The target is a RelE/ParE family toxin from a type II toxin-antitoxin system of Oxalobacteraceae.

Target sequence: MSNSSVKPARLAIRWSSTARRSLDRTIAHIHAEDASASQLVLRRLQNALDVIADQPGIGTLTDRRDTRRFPIPKTGHTIDYRVHQGEILVTRWARQRRKG

Starting nanobody, numbered sequentially along the chain: EVQLVESGGGLVQPGGSLRLSCAASGFTFDDNLMYWVRQAPGKGLEWVATIYPDGDTRYYVDSVKGRFTISRDNAKKSLYLQMNSLRAEDTAVYYCARREGFPFNIYNGEPRKLYRGQGTLVTVSS

Co-folded model of the target and the binder:
């Protein structure tokens, strides 16, 4: 039996307004077709953010310094993020199709 | 009550193998990311591996890639860590862990709390 539940000393997550708007559009589109599917995407995203909070270096470095990219499993989307002063800033939510 | 009970630790020689198990109860195991974390003597917790609810997606700290395999059996509510090619630096107490349920706080959320069991000691020593 464990009662070691404490607030982890892990990085806080913040989102740029651009990334938030992109996610909002994606979720609204999916929700209009299938509300359960939109909740599943949000759960997969939360799981990915937990992984990134546990290991901020897990994403692939991009051509922008200190910015990493992490695919969200089974959603067809990626996020870009950077670690700045002990926080994680999500700067982009986008379809998993790259361009330079 | 949420319970996570680790087992399978012990003394093993370098290069040896060990399989850790974790029995989970008191929460919806099938919906949760599950983790192995470890704590070497005098050090903080180190994340070791993560496995997604359906068992398909797995992540590892670089120092264990290719040597450790995380797996789960949702029917048995059990989590496993197969550890091969063990090294002295793998000596630690290993904990099975999970995060809180699924609060929707995507945009400006604090990290969800991590719950862990009591741990099982792995000693790699010649």
């Amino acid at each position: 039996m464990s009662n070691s539940s404490v607030k982890p000393a892990r990085l806080a997550i913040r989102w740029s307004s651009t990334a938030r708007r992109s996610l909002d559009r994606t979720i609204a589109h999916i929700h209009a077709e299938d509300a359960s599917a939109s909740q599943l995407v949000l759960r997969r995203l939360q799981n990915a953010l937990d992984v990134i909070a546990d290991q901020p270096g897990i994403g692939t470095l991009t051509d922008r310094r200190d910015t990493r990219r992490f695919p969200i499993p089974k959603t067809g989307h990626t996020i870009d993020y950077r670690v700045h002063q002990g926080e994680i800033l999500v700067t982009r939510w986008a379809r998993q199709r790259r361009k330079g | 009550e949420v319970q996570l009970v680790e087992s399978g630790g012990g003394l093993v020689q370098p290069g040896g193998s060990l399989r850790l198990s974790c029995a989970a109860s008191g929460f919806t195991f099938d919906d949760n990311l599950m983790y192995w974390v470890r704590q070497a003597p005098g050090k903080g917790l180190e994340w070791v591996a993560t496995i997604y609810p359906d068992g398909d997606t797995r992540y590892y700290v670089d120092s264990v890639k290719g040597r450790f395999t995380i797996s789960r059996d949702n029917a048995k509510k059990s989590l496993y860590l197969q550890m091969n090619s063990l090294r002295a630096e793998d000596t630690a107490v290993y904990y099975c862990a999970r995060r809180e349920g699924f609060p929707f706080n995507i945009y400006n959320g604090e990290p969800r709390k991590l719950y862990r069991g009591q741990g099982t000691l792995v000693t790699v020593s010649s």

All structures and binding effects here are computational predictions that only experiments could confirm.

The first round puts tyrosine in place of Arg112, a residue in the binder's CDR3 loop that lies against the target's Gln46 and forms a salt bridge with its Asp50. The replacement is strongly disfavored by the calculation. No reliable bound arrangement emerges, so there are no new contacts to inspect. A likely cause is that neutral tyrosine cannot supply the charge that pairs with Asp50.

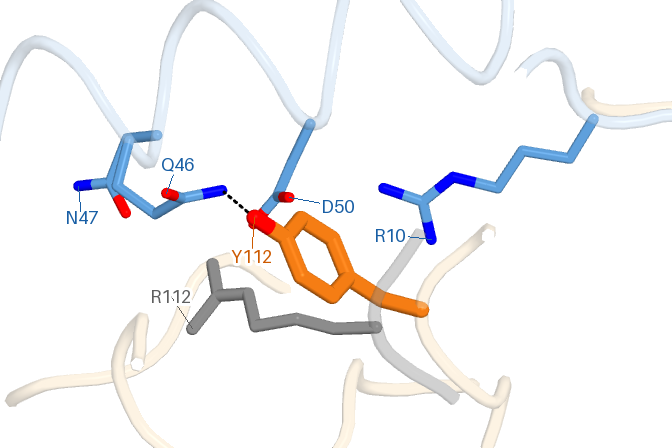
Tyrosine (orange) in place of binder Arg112 (gray), with target Arg10, Gln46, Asn47 and Asp50 (blue). Here and below, any dashes link polar atoms that lie close in one sampled model; a bond that most other predictions lack is treated as absent in the text.

Again from the starting design, the next round tries glutamate in place of Asp54, a CDR2 residue salt-bridged to the target's Lys74. The calculation is essentially indifferent, and aspartate stays. The longer acid pairs with target Arg44 instead, while binder Asp31 and Phe102 lose touch with target Arg43 and Leu42, respectively. Trading one positive partner for another appears to bring no net gain.

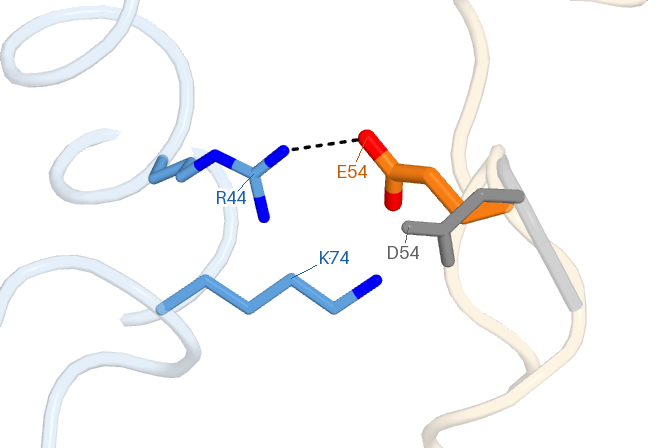
Glutamate in place of binder Asp54, with target Arg44 and Lys74.

In CDR3, tyrosine goes in place of Ile106, which nestles against Leu42, Leu45, Gln46 and Leu49 on a target helix. The calculation disfavors this, and the starting design stands. The variant cannot be placed on the target with confidence. This leucine-rich patch may suit a compact aliphatic side chain better than a large ring with a polar tip.

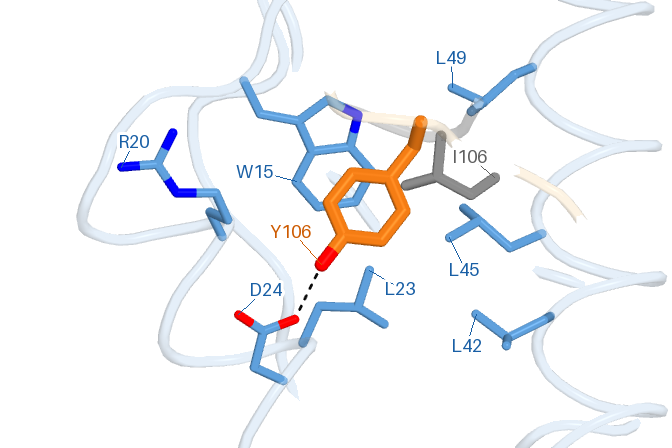
Tyrosine in place of binder Ile106, with target residues including Leu42, Leu45 and Leu49.

Next comes phenylalanine in place of Tyr52, whose ring in CDR2 rests on the target's Asn47, Val51 and Pro73. Strongly favored by the calculation, this becomes the best design so far. The ring keeps those neighbors and adds target Ala48, although binder Asp31 and Phe102 again let go of target Arg43 and Leu42. Only a hydroxyl has been removed. Burying such a group without a hydrogen-bond partner is costly, so a plain ring probably fits this largely nonpolar spot better.

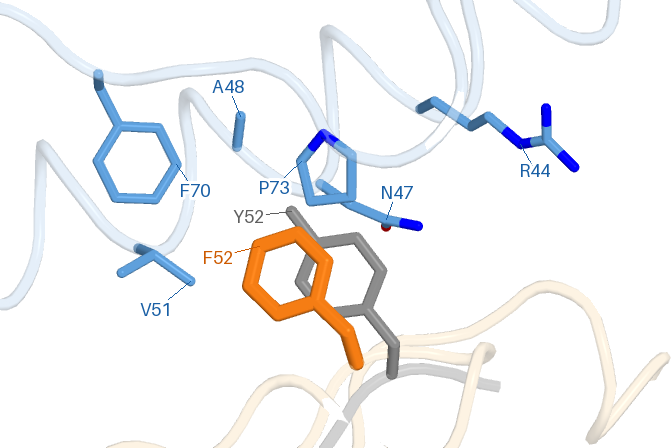
Phenylalanine in place of binder Tyr52, with target residues including Asn47, Ala48, Val51 and Pro73.

With Phe52 carried forward, glutamate is tried in place of Asp54, a binder residue that now simply leans on the target's Lys74. The result is neither favored nor disfavored, and it is not kept. Glu54 forms salt bridges with target Arg43 and Arg44. Binder Asp56 and Phe52 also reach Arg44, and binder Leu33 meets target Asp50, but Phe52 leaves target Val51. The new charge pairs may merely offset the lost nonpolar packing.

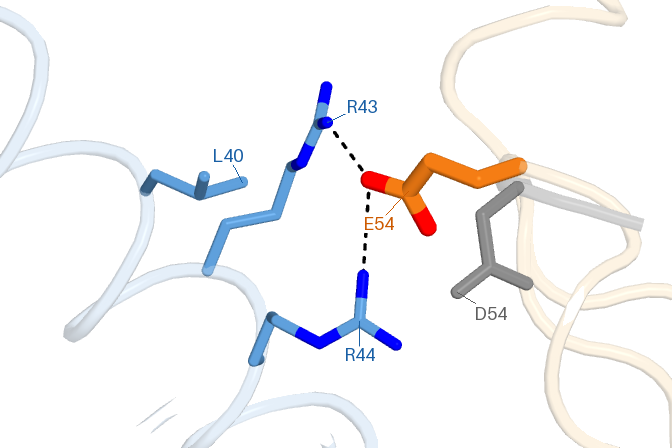
Glutamate in place of binder Asp54, the earlier binder overlaid on the new pose, with target Leu40, Arg43 and Arg44.

The Phe52 design then receives tyrosine in place of Ile106, which still sits among the target's Leu42, Leu45, Gln46 and Leu49. This is strongly disfavored by the calculation, so isoleucine remains. Once more, no dependable complex is predicted. Seeing this in both backgrounds strengthens the inference that tyrosine is too bulky or too polar for the patch.

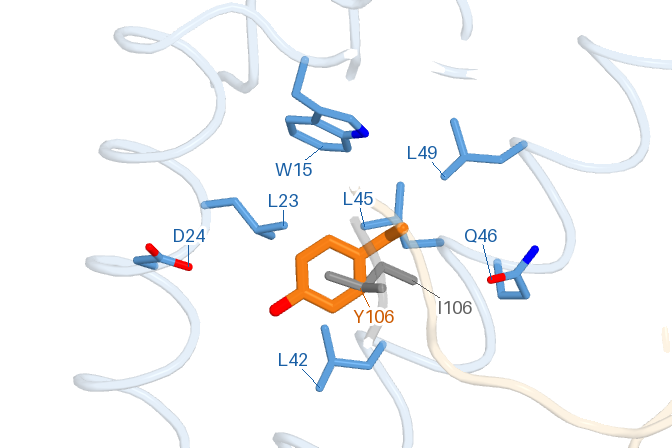
Tyrosine in place of binder Ile106, with target residues including Trp15, Leu45, Gln46 and Leu49.

The following round places glutamine in place of Gly109, a CDR3 residue whose backbone hydrogen-bonds to the backbone of Ile13 in a target strand. The calculation favors it, and Gln109 joins Phe52 in the best design so far. The original bond survives, and the new residue also lies against Ile13, makes a backbone hydrogen bond with target Arg14 and hydrogen-bonds to target Gln46.

Nearby, binder Tyr107 gains a backbone-to-backbone bond with target Trp15, and binder Glu110 a salt bridge with Arg14, while binder Ile106 slips away from target Leu42 and Gln46. Glutamine is less flexible in its backbone than glycine, so it plausibly steadies the loop along the strand while its amide reaches the helix.

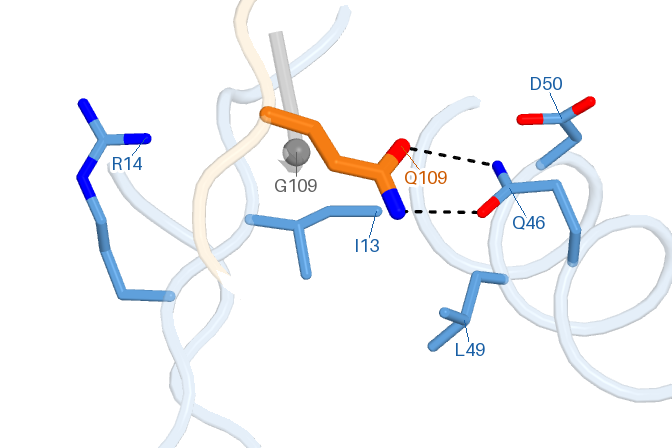
Glutamine in place of binder Gly109, with target residues including Ile13, Arg14 and Gln46.

On this background, glutamate goes in place of Asp54 of the binder, which by now only grazes the target's Lys74. The replacement is favored by the calculation and is carried forward. Glu54 forms a salt bridge with target Arg44, and binder Asp56 settles against Lys74. The extra reach may help when aspartate has little to hold. Yet glutamate also reached Arg44 in the rounds where it made no difference, so that bridge alone does not explain the gain. A replacement's value can depend on the rest of the design.

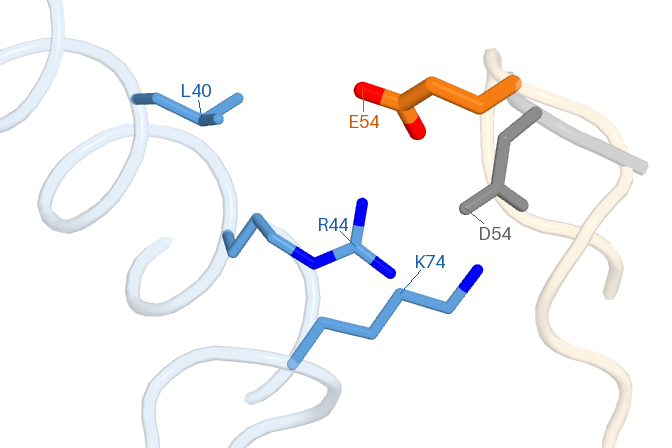
Glutamate in place of binder Asp54, with target Leu40, Arg44 and Lys74.

The best design so far, carrying Phe52, Glu54 and Gln109, now takes asparagine in place of Arg112, the salt-bridge partner of target Asp50. The calculation disfavors the change, and arginine is retained. Asn112 touches target Arg10 instead, as do binder Arg99 and Gln109, and a backbone hydrogen bond between binder Ile106 and target Trp15 disappears. As with tyrosine here, losing the positive charge beside Asp50 is the likely cost.

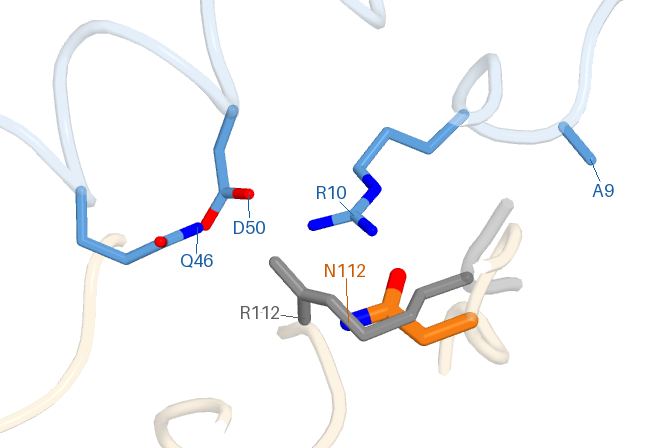
Asparagine in place of binder Arg112, with target Ala9, Arg10, Gln46 and Asp50.

In CDR1, aspartate is tried in place of Leu33, which lies against the target's Asn47 and Asp50. This variant is heavily disfavored by the calculation and is dropped. Asp33 keeps touching Asn47 and hydrogen-bonds to it, but brings a negative charge close to Asp50. Binder Ile106 also loses its bond to target Trp15, and binder Asp56 its packing against target Lys74. Repulsion between the acids probably contributes, along with the loss of leucine's nonpolar fit.

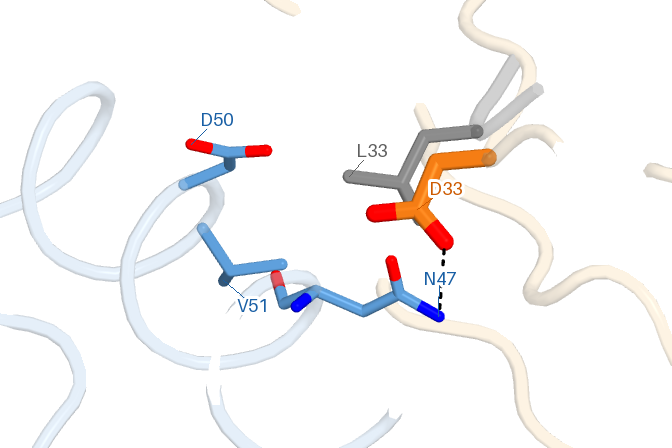
Aspartate in place of binder Leu33, with target Asn47, Asp50 and Val51.

The next replacement is arginine in place of Glu54, the CDR2 acid paired with the target's Arg44. It is disfavored by the calculation, so glutamate stays. The new arginine finds no lasting contact with the target. That fits the local chemistry: the target partners seen for this position, Arg43, Arg44 and Lys74, are all positive and would be expected to repel it.

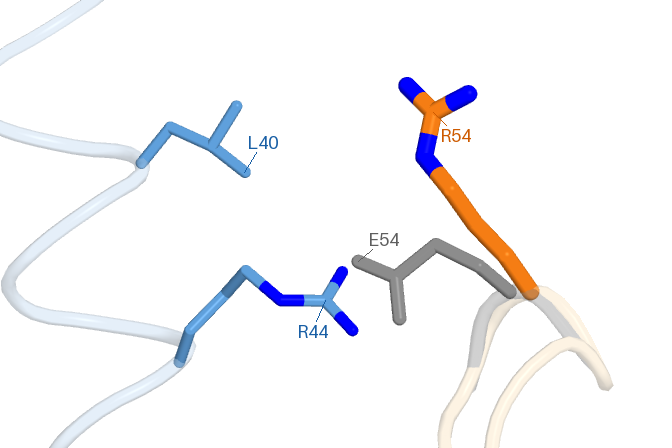
Arginine in place of binder Glu54, with target Leu40 and Arg44.

Near the start of CDR3, glutamine goes in place of Arg99, which touches target Ala9 and forms a salt bridge with the target's own Asp54. The calculation favors the existing arginine over this replacement. Gln99 rests on target Arg10 and hydrogen-bonds to target Asp50, while binder Arg112 ends up near the similarly charged Arg10. A neutral hydrogen bond seems a poor exchange for the charge pair.

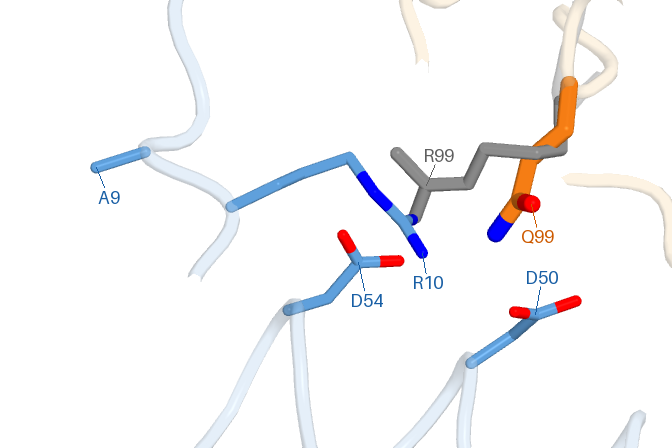
Glutamine in place of binder Arg99, with target Ala9, Arg10, Asp50 and Asp54.

Another round tries tyrosine in place of Arg99, starting from the same contacts with target Ala9 and Asp54. This too is disfavored by the calculation and set aside. The ring lies against target Arg10 and Asp54 and hydrogen-bonds to the latter, and binder Arg112 again sits close to Arg10. Taken together, the glutamine and tyrosine results suggest that this position needs a positive charge, and that merely touching the target's acid is not enough.

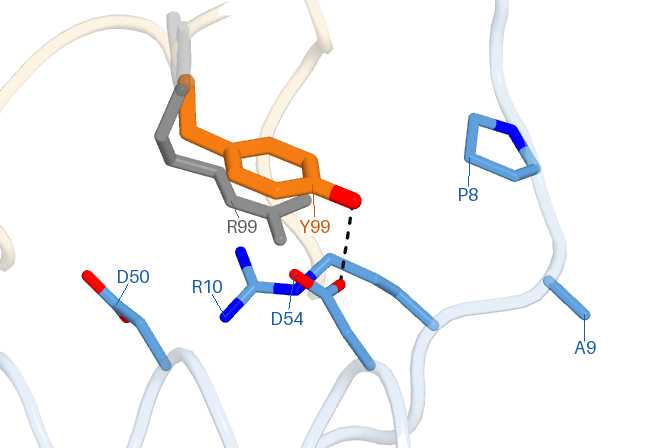
Tyrosine in place of binder Arg99, with target residues including Ala9, Arg10 and Asp54.

Back in CDR2, arginine is tried in place of Asp56, which forms salt bridges with the target's Arg44 and Lys74. The calculation strongly disfavors it, leaving the best design so far unchanged. Arg56 has no stable partner on the target. Binder Glu54 also loses its bridge to Arg44, and binder Thr57 its contact with target Pro73, although binder Phe52 regains target Val51. Reversing this charge appears to unsettle the neighboring loop, which may explain why it costs more than the reversal at binder position 54.

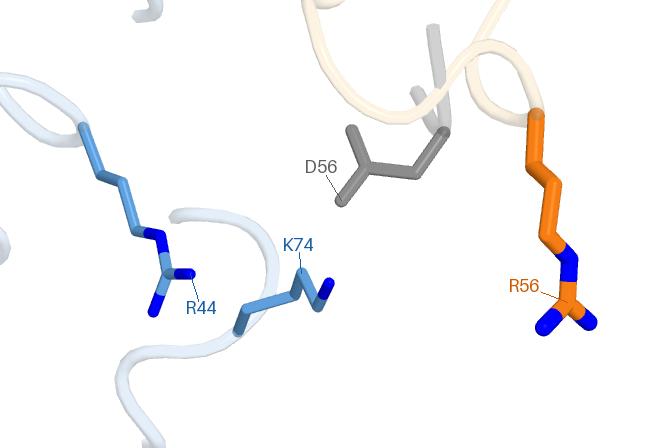
Arginine in place of binder Asp56, with target Arg44 and Lys74.

One residue along, serine goes in place of Thr57, which rests on the target's Pro73. The calculation shows no real preference, and threonine is kept. Serine holds the same contact, while binder Phe52 picks up target Ala48 and binder Asn108 loses a hydrogen bond to target Arg14. Threonine's extra methyl group seems to matter little here.

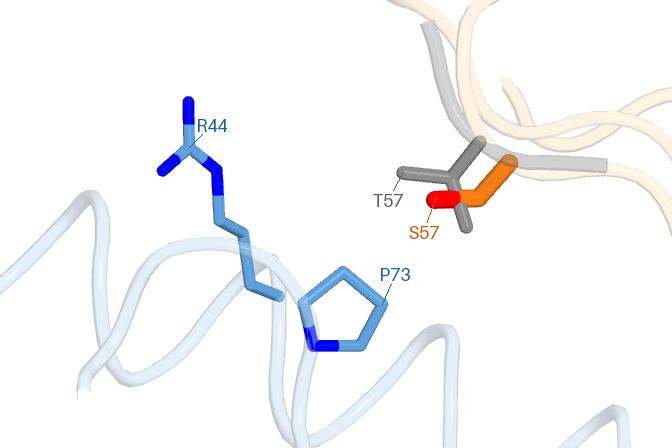
Serine in place of binder Thr57, with target Arg44 and Pro73.

In CDR1, tyrosine is tried in place of Leu33, the residue lying across the target's Asn47 and Asp50. The replacement is strongly disfavored by the calculation, and leucine stays. Tyr33 keeps both neighbors and adds a hydrogen bond to Asp50, but binder Ile106 loses its bond to target Trp15 and binder Asp56 its packing against target Lys74. Aspartate here brought the same distant losses. Both may disturb how the binder sits, one through charge and the other through bulk, by more than a local hydrogen bond can repay.

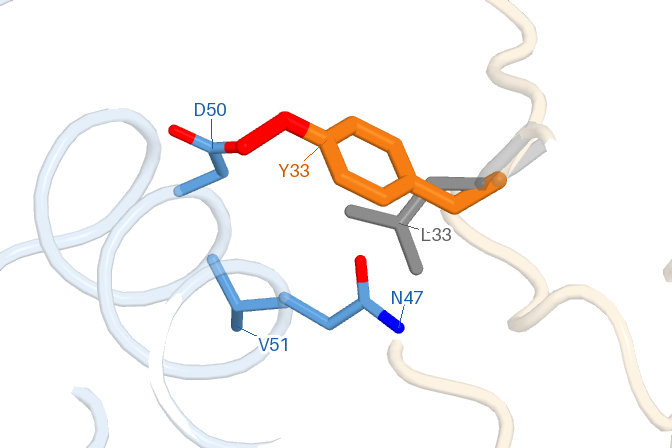
Tyrosine in place of binder Leu33, with target Asn47, Asp50 and Val51.

The best design overall carries phenylalanine in place of Tyr52, glutamate in place of Asp54 and glutamine in place of Gly109. The calculation strongly favors it over the starting nanobody, and its interface is predicted with confidence.

Final sequence: EVQLVESGGGLVQPGGSLRLSCAASGFTFDDNLMYWVRQAPGKGLEWVATIFPEGDTRYYVDSVKGRFTISRDNAKKSLYLQMNSLRAEDTAVYYCARREGFPFNIYNQEPRKLYRGQGTLVTVSS

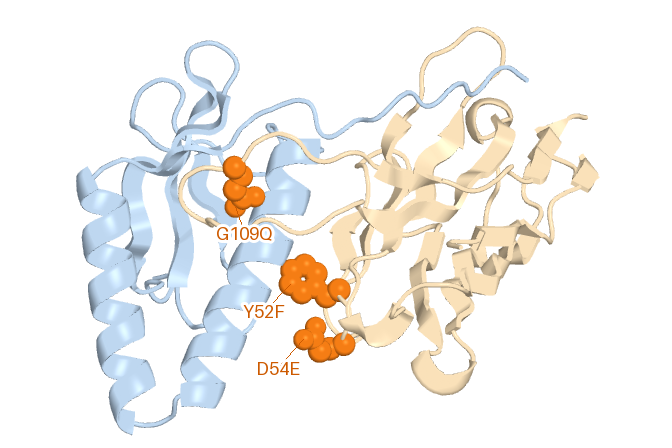
The whole final complex, with the target pale blue, the binder pale orange and the side chains that differ from the start as orange spheres.

Against this target, the predictions favor a binder that matches charge patch by patch. Acids at binder positions 54 and 56 face the target's Arg44 and Lys74, with glutamate's advantage at 54 depending on the background. Arginines at binder positions 99 and 112 pair with the target's Asp54 and Asp50, respectively. Along the target helix, nonpolar side chains are preferred: leucine at binder position 33, phenylalanine at 52 and isoleucine at 106. Position 57 accepts either threonine or serine.

The predictions also favor a CDR3 that runs along the target strand from Ile13 to Trp15, with glutamine at binder position 109 linking that strand to target Gln46. In the modelled complex, binder Tyr107 lies against target Trp15, Arg20, Leu23 and Asp24, and binder Tyr59 against target Val51, Ile58 and Phe70, though neither tyrosine is tested by replacement. For the best predicted binding, avoid arginine at binder positions 54 and 56, neutral residues at 99 and 112, tyrosine at 106, and an acid or a bulky ring at 33, even where the change offers a new hydrogen bond.